Interviewer: The target is free methionine-R-sulfoxide reductase: MPNFKLINTQLAALLENETNLIANLANASALLNDSVDQLNWTGFYLYDPKENELVLGPFQGHPACMHIAMNKGVCGQSAAQRQALAVDDVTKFPGYISCDAAARSELVIPLIKDQQLLGVLDLDAPVEKRFDAKLQAGIQSFVDELIKHLD

The starting antibody Fv, numbered sequentially along each chain, is: VH: QVQLQQSGPRLVRPSQTLSLTCAISGDSVTGSLVYWSWIRQSPSRGLEWLGRTFYSKYWLNDYAVSVKSRITVNPDTSRNQFTLQLNSVTPEDTALYYCARELIIVGADVSTVLDYWGQGTLVTVSS VL: QSALTQPASVSGSPGQSITISCTGTSSDIRSGDFFNWYQQHPDKAPKVLLYEVSKRPSGVSSRFSGSKSGNTASLTISGLQAEDQADYHCSSVLNPREIVFGGGTKLTVL

Modelled complex:
């Protein structure tokens, strides 16, 4: 189990004096990818209110889908529902979009600040059932820390 | 130029294991945005995709449901090749076997195309 | 029982246009632009003609074009030539990631 108390302290230090959204999300994705094993994709999709869709943001992993419609796939459904979604087996998720062929399980957590959807954090693992309740809680605490530094 | 060269026995007895090798030149078995696939072709079933191996931080496999209990596809990074093993064969496994590169295409969605194929190996399963 | 249905054969005369259909018959066929087309001459491996419905790899003649309507993809060959006589295979994806092929279509150029 990763030490999220330490990881969140490291995140806060990385973001302390930076206001650029892309830079902060780039470092956040790198830190999370380095800190949690058995992730093969770690990254963000940013909400575009003009087009009402998610657009690929900073990430670690292989190239991925650039646009995801609201309510489509795990990311689109998490964004539309404004709820974290943990998928133990992607083959059993209705409407799954395979943007990362290595993914076997997935966790998506929406980024919400001041009641506004900013985007989602998307994590793919190459094994089923990677995101148990304890890991989900840890990753949610990381998102809560990250949100404090986003405008 | 990517080239795929197949090798392996052409006659296999029922209940034994069919084993084929695909040697890669002009690309790497650990390459980014590629899968390495096996396909077979028979008069009764046409083309059938069997499965793939690929490297994405970890080695992974996907297999067709019809053969999932009997198939293994493995990389050999030192020889830049990948192999097919199909266990417990019957005469219904008699087919022309191809290896292929499955190129990953990223756009609005993620798709693939089998853009380079080996020369084919006719494998007969018979007593 | 393929999840993709193609006609068993089609024919045409040199200079004509012909169309080969490929229809998904299973709810598990992935929605979207996942249809590919492969040409196979006798005793040769298949060769990609089109990917993502309508995209041509480098070196494939513009006489080959593709389209999709609903779950049916179409390959059109214009200006038919003798060397177009071959088998034509469509493929798509069964969710989430299994490749499936149609039964193939034999094209005869009369």

All structures and binding outcomes here come from computed models, not measurements.

Does heavy V106→Y / light P96→L tend to improve or spoil binding?

Designer: It tends to spoil predicted binding, so the starting design stays. Heavy V106 in CDR-H3 rests against target A64, and light P96 in CDR-L3 against target T91. The mutant has no reliably modelled pose. The larger side chains may not fit against these loops, but neither edit can be blamed alone.

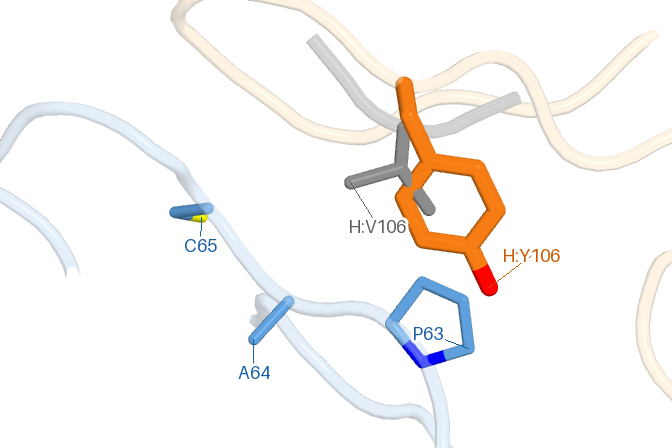
Heavy V106→Y beside target P63, A64 and C65, with the old side chain gray, the new one orange and the target's residues blue. Dashes in these pictures mark polar contacts in a single prediction; a bond that most other predictions lack is treated as absent in the text.

Interviewer: Does heavy Y55→P reduce affinity?

Designer: Yes, predicted affinity falls, and the edit is dropped. Heavy Y55 in CDR-H2 only grazes target H62, yet with proline the antibody cannot be placed with confidence. Proline restricts the backbone and removes its amide hydrogen, so a change in loop shape may matter more than the lost contact.

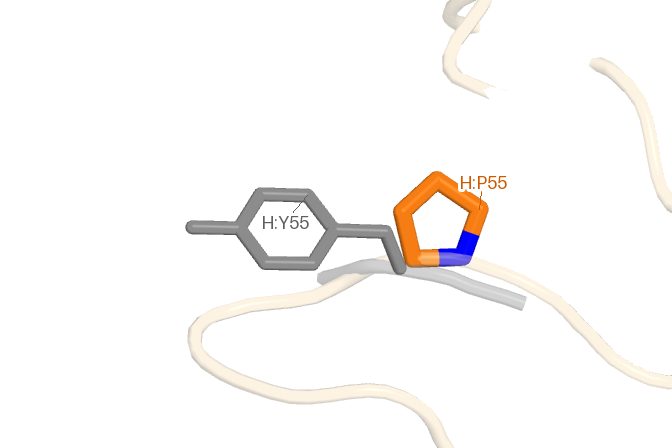
Heavy Y55→P, with no target residue close enough to be drawn.

Interviewer: Does heavy L60→Q make this a better or a worse binder?

Designer: A worse one, by prediction, so leucine stays. Heavy L60 in CDR-H2 nestles against target A102 and P126, both nonpolar. The mutant's pose is uncertain, but a polar amide is plausibly a poor substitute for a hydrocarbon side chain on that surface.

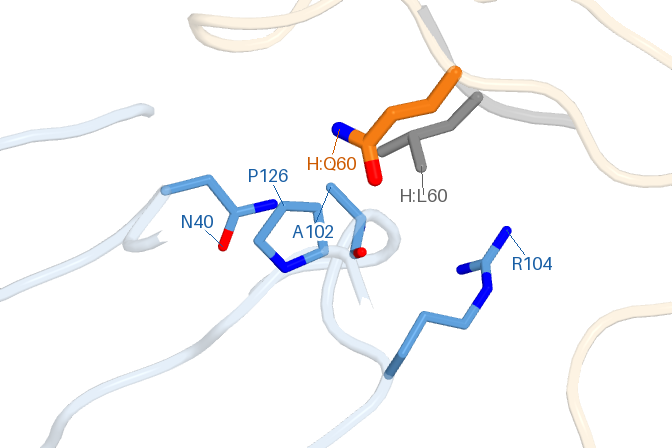
Heavy L60→Q with target N40, A102, R104 and P126.

Interviewer: Does the heavy F54→V mutant outperform the best design so far?

Designer: It is predicted to, and the edit carries forward. Heavy F54 in CDR-H2 lies against target A101 and A102, whereas valine hardly reaches A102. Nearby, heavy K57 gains packing against target N40, and heavy L60 against target R104. The smaller side chain may let the rest of the loop settle closer.

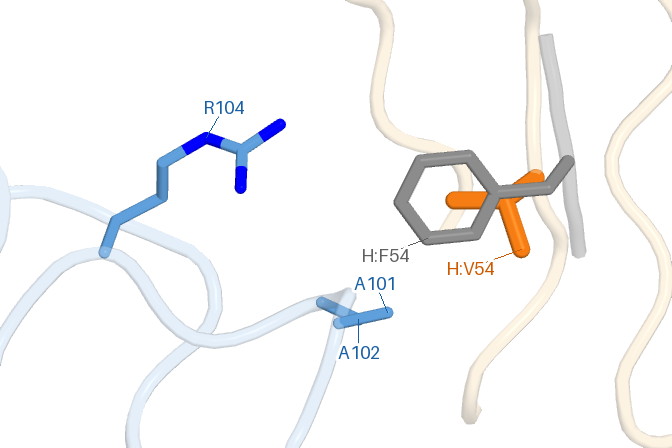
Heavy F54→V with target A101, A102 and R104.

Interviewer: Would you expect heavy L33→F to help the antibody engage the target?

Designer: No, it is expected to hinder engagement greatly, and leucine is kept. Heavy L33 in CDR-H1 sits against target P63, while the mutant has no dependable pose. Both side chains are hydrophobic, so the likely trouble is the size and shape of the rigid ring.

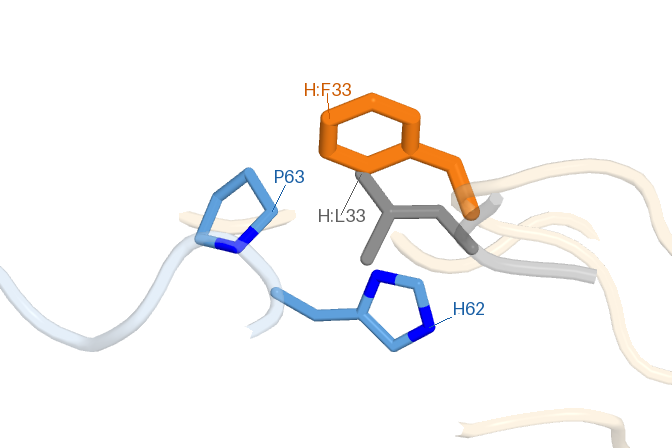
Heavy L33→F with target H62 and P63.

Interviewer: Relative to the best design so far, would heavy D109→E raise or lower binding?

Designer: Raise it, the prediction says, so it joins heavy V54. Heavy D109 in CDR-H3 only brushes target C65, I97 and S98. Glutamate packs against I97, and neighbouring heavy V110 gains a backbone-to-backbone hydrogen bond with target S98. The charge is unchanged, which suggests that the extra methylene supplies useful reach.

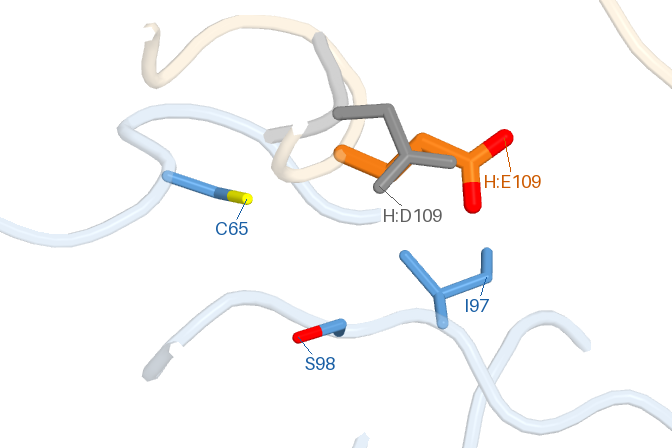
Heavy D109→E with target C65, I97 and S98.

Interviewer: Does heavy Y35→M tend to improve binding or spoil it?

Designer: It tends to improve modelled binding, and it is kept too. Heavy Y35 in CDR-H1 packs against target A101 and hydrogen-bonds to its backbone; methionine retains only the packing. Elsewhere, hydrogen bonds form from heavy S56 to target N40 and from heavy K57 to the backbone of target N33, while heavy I104 and E109 lose their packing against target A101 and I97, respectively. A slimmer, flexible side chain may allow a shift that favors CDR-H2.

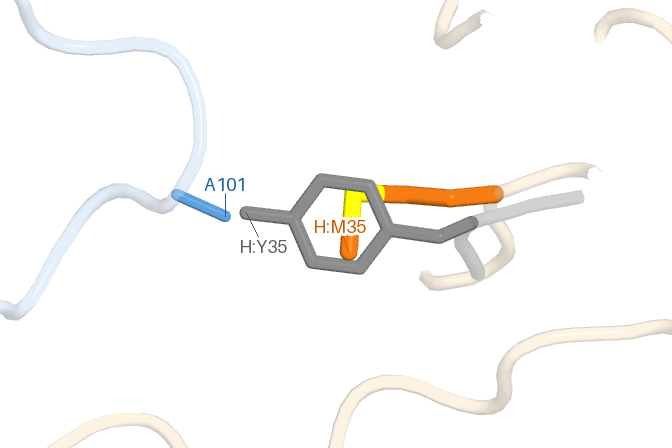
Heavy Y35→M with target A101.

Interviewer: Does light R97→N reduce affinity?

Designer: Yes, computed affinity decreases, so arginine stays. Light R97 in CDR-L3 lies against target R104 despite their shared positive charge. Asparagine removes that repulsion but makes no lasting target contact. Heavy E109 regains target I97, yet the newly gained hydrogen bonds of heavy S56 and K57 disappear. Arginine's long side chain seems to be worth its electrostatic cost.

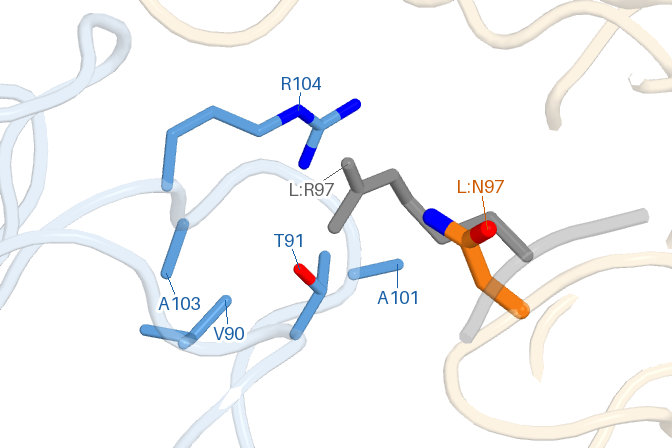
Light R97→N with target V90, T91, A101, A103 and R104.

Interviewer: Does heavy G31→A / heavy S56→N give a better or a worse binder?

Designer: A worse one in the models, and neither edit is kept. Heavy position 31 in CDR-H1 makes no consistent contact either way. Heavy S56 in CDR-H2 hydrogen-bonds to target N40; asparagine instead bonds to target D100 and packs against N40, H62 and A102. However, the bond from the heavy Y55 backbone to target H62 is lost, as is that from heavy K57 to the target N33 backbone. Asparagine may displace its neighbours, though losing the flexible glycine could also matter.

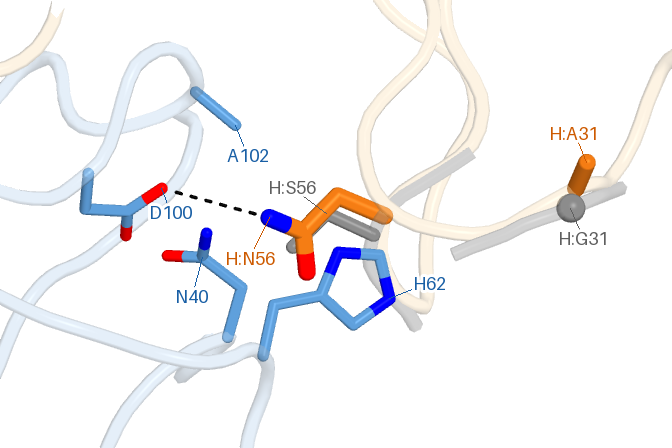
Heavy S56→N / heavy G31→A with target N40, H62, D100 and A102.

Interviewer: Does heavy E109→S / light R97→D outperform the best design so far?

Designer: No, it is predicted to underperform by a wide margin, and both edits are dropped. At this stage heavy E109 only skims target C65, I97 and S98, while light R97 leans on target R104. Aspartate might seem a natural partner for R104, but the mutant yields no trustworthy pose. Both edits shorten a side chain and change its charge, and their effects cannot be separated.

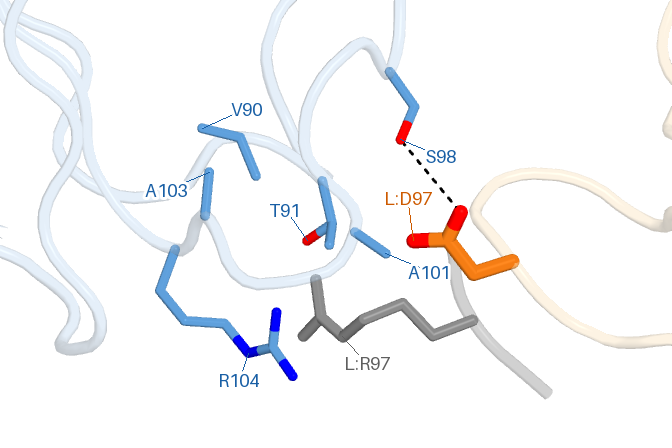
Light R97→D with target V90, T91, S98, A101, A103 and R104.

Interviewer: Would you expect heavy Y55→T / heavy N61→D to help engagement?

Designer: No, predicted engagement is far poorer, so the pair is left behind. In CDR-H2, heavy Y55 hydrogen-bonds through its backbone to target H62, and heavy N61 lightly touches target R104. The mutant's placement is unresolved, and these contacts do not explain so large a drop, since threonine could in principle make the same backbone bond.

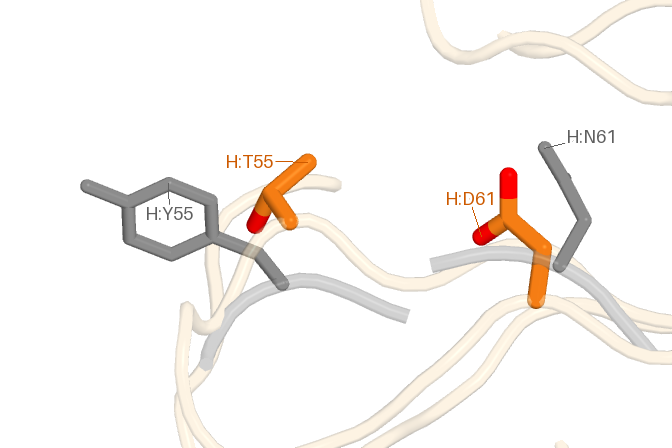
Heavy Y55→T / heavy N61→D laid onto the earlier design's pose, with no target residue close enough to be drawn.

Interviewer: Would heavy S32→Y raise or lower binding?

Designer: Most likely lower it, according to the models, so serine stays. Heavy S32 in CDR-H1 rests against target H62, and tyrosine reaches P63 as well. Heavy V106 also gains packing with target P63, and heavy E109 with target I97. But heavy Y55, S56 and K57 lose their hydrogen bonds to target H62, N40 and N33, respectively. The added packing apparently does not repay that loss.

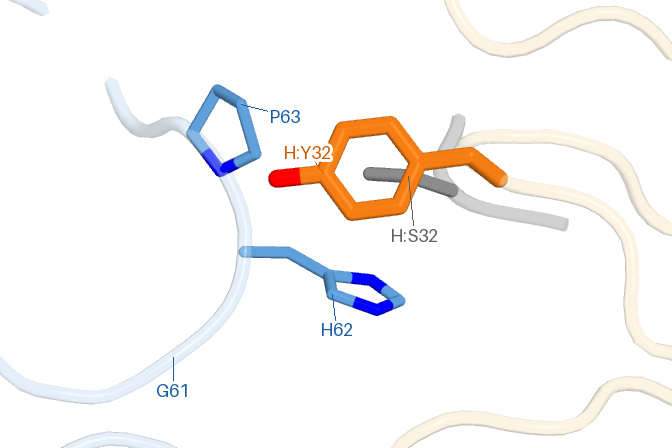
Heavy S32→Y with target G61, H62 and P63.

Interviewer: Does heavy S56→L tend to improve or spoil binding?

Designer: It spoils predicted binding severely and is not kept. Leucine packs against target H62, A101 and A102, but cannot make serine's hydrogen bond to N40. Heavy Y55 loses its bond to target H62, and heavy K57 loses both its bond to target N33 and its packing against N40. Heavy V106 and E109 again pick up target P63 and I97. Together with the asparagine mutant, this suggests that the position needs to be small as well as polar.

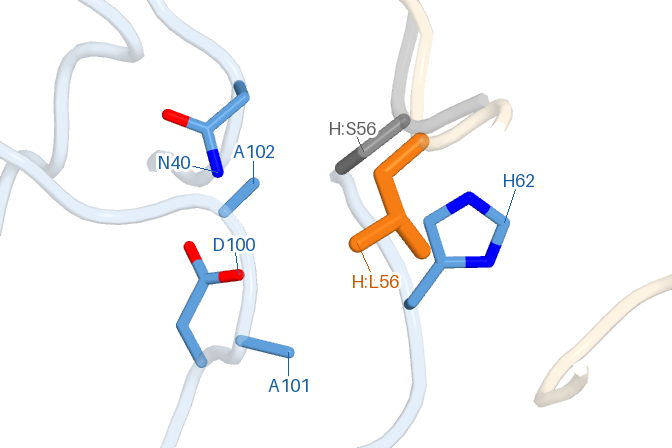
Heavy S56→L with target N40, H62, D100, A101 and A102.

Interviewer: Does heavy V54→F / light P96→K reduce affinity?

Designer: No, predicted affinity increases, and both edits carry forward. Heavy V54 has no stable target contact by now, and phenylalanine restores packing against target A101 and A102. Light P96 rests on target T91, whereas lysine just grazes target Y96. Heavy K57 loses its bond to the target N33 backbone. Valine is favored in the starting background, so either the intervening edits change that preference or lysine supplies the gain; this pair cannot tell us which.

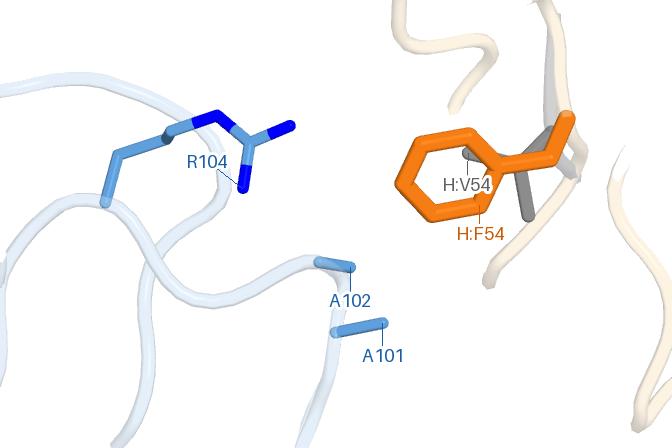
Heavy V54→F with target A101, A102 and R104.

Interviewer: Which design is best overall?

Designer: The one carrying heavy Y35→M / heavy D109→E / light P96→K, with heavy F54 as in the starting sequence. It is predicted to bind far better than the start, and its interface is modelled with confidence: VH: QVQLQQSGPRLVRPSQTLSLTCAISGDSVTGSLVMWSWIRQSPSRGLEWLGRTFYSKYWLNDYAVSVKSRITVNPDTSRNQFTLQLNSVTPEDTALYYCARELIIVGAEVSTVLDYWGQGTLVTVSS VL: QSALTQPASVSGSPGQSITISCTGTSSDIRSGDFFNWYQQHPDKAPKVLLYEVSKRPSGVSSRFSGSKSGNTASLTISGLQAEDQADYHCSSVLNKREIVFGGGTKLTVL

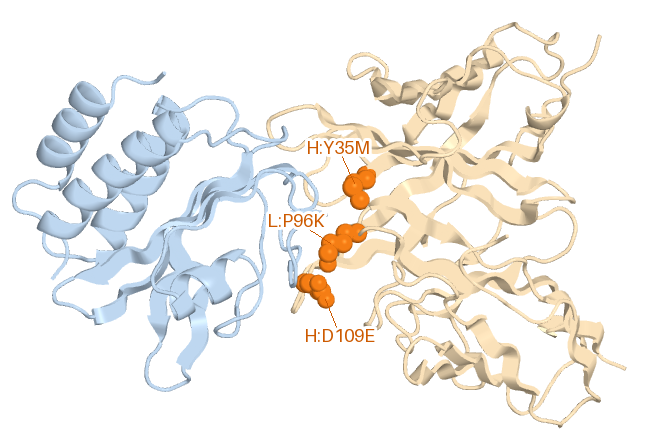
The whole final complex, with the target pale blue, the binder pale orange and the side chains that differ from the start as orange spheres.

Interviewer: What does this target want from a binder?

Designer: The predictions favor an interface centred on CDR-H2. On its polar side, a small heavy S56 hydrogen-bonds to target N40, heavy K57 to target N33 and the L39 backbone, and heavy Y58 to the target Q38 backbone. Hydrophobic heavy F54 and L60 cover target A101, A102 and P126, though the preferred size at heavy 54 may depend on its surroundings. Target R104 takes a salt bridge from heavy D62 in the framework and packing from heavy L60 and the long light R97.

Around that core, the models favor a small heavy S32 against target H62, aliphatic heavy L33 against target P63, methionine over tyrosine at heavy 35, and glutamate over aspartate at heavy 109. Compact heavy V106 and V110 meet the target's A64–C65 and S98–C99 segments, respectively. Light K96 is compatible, but its own contribution is unknown.

The predictions disfavor extra bulk at heavy 32, 33 and 56, proline at heavy 55, a polar amide at heavy 60, and shortening light R97 just to remove a like charge. Above all, they favor preserving the CDR-H2 hydrogen-bond network over adding packing that dismantles it.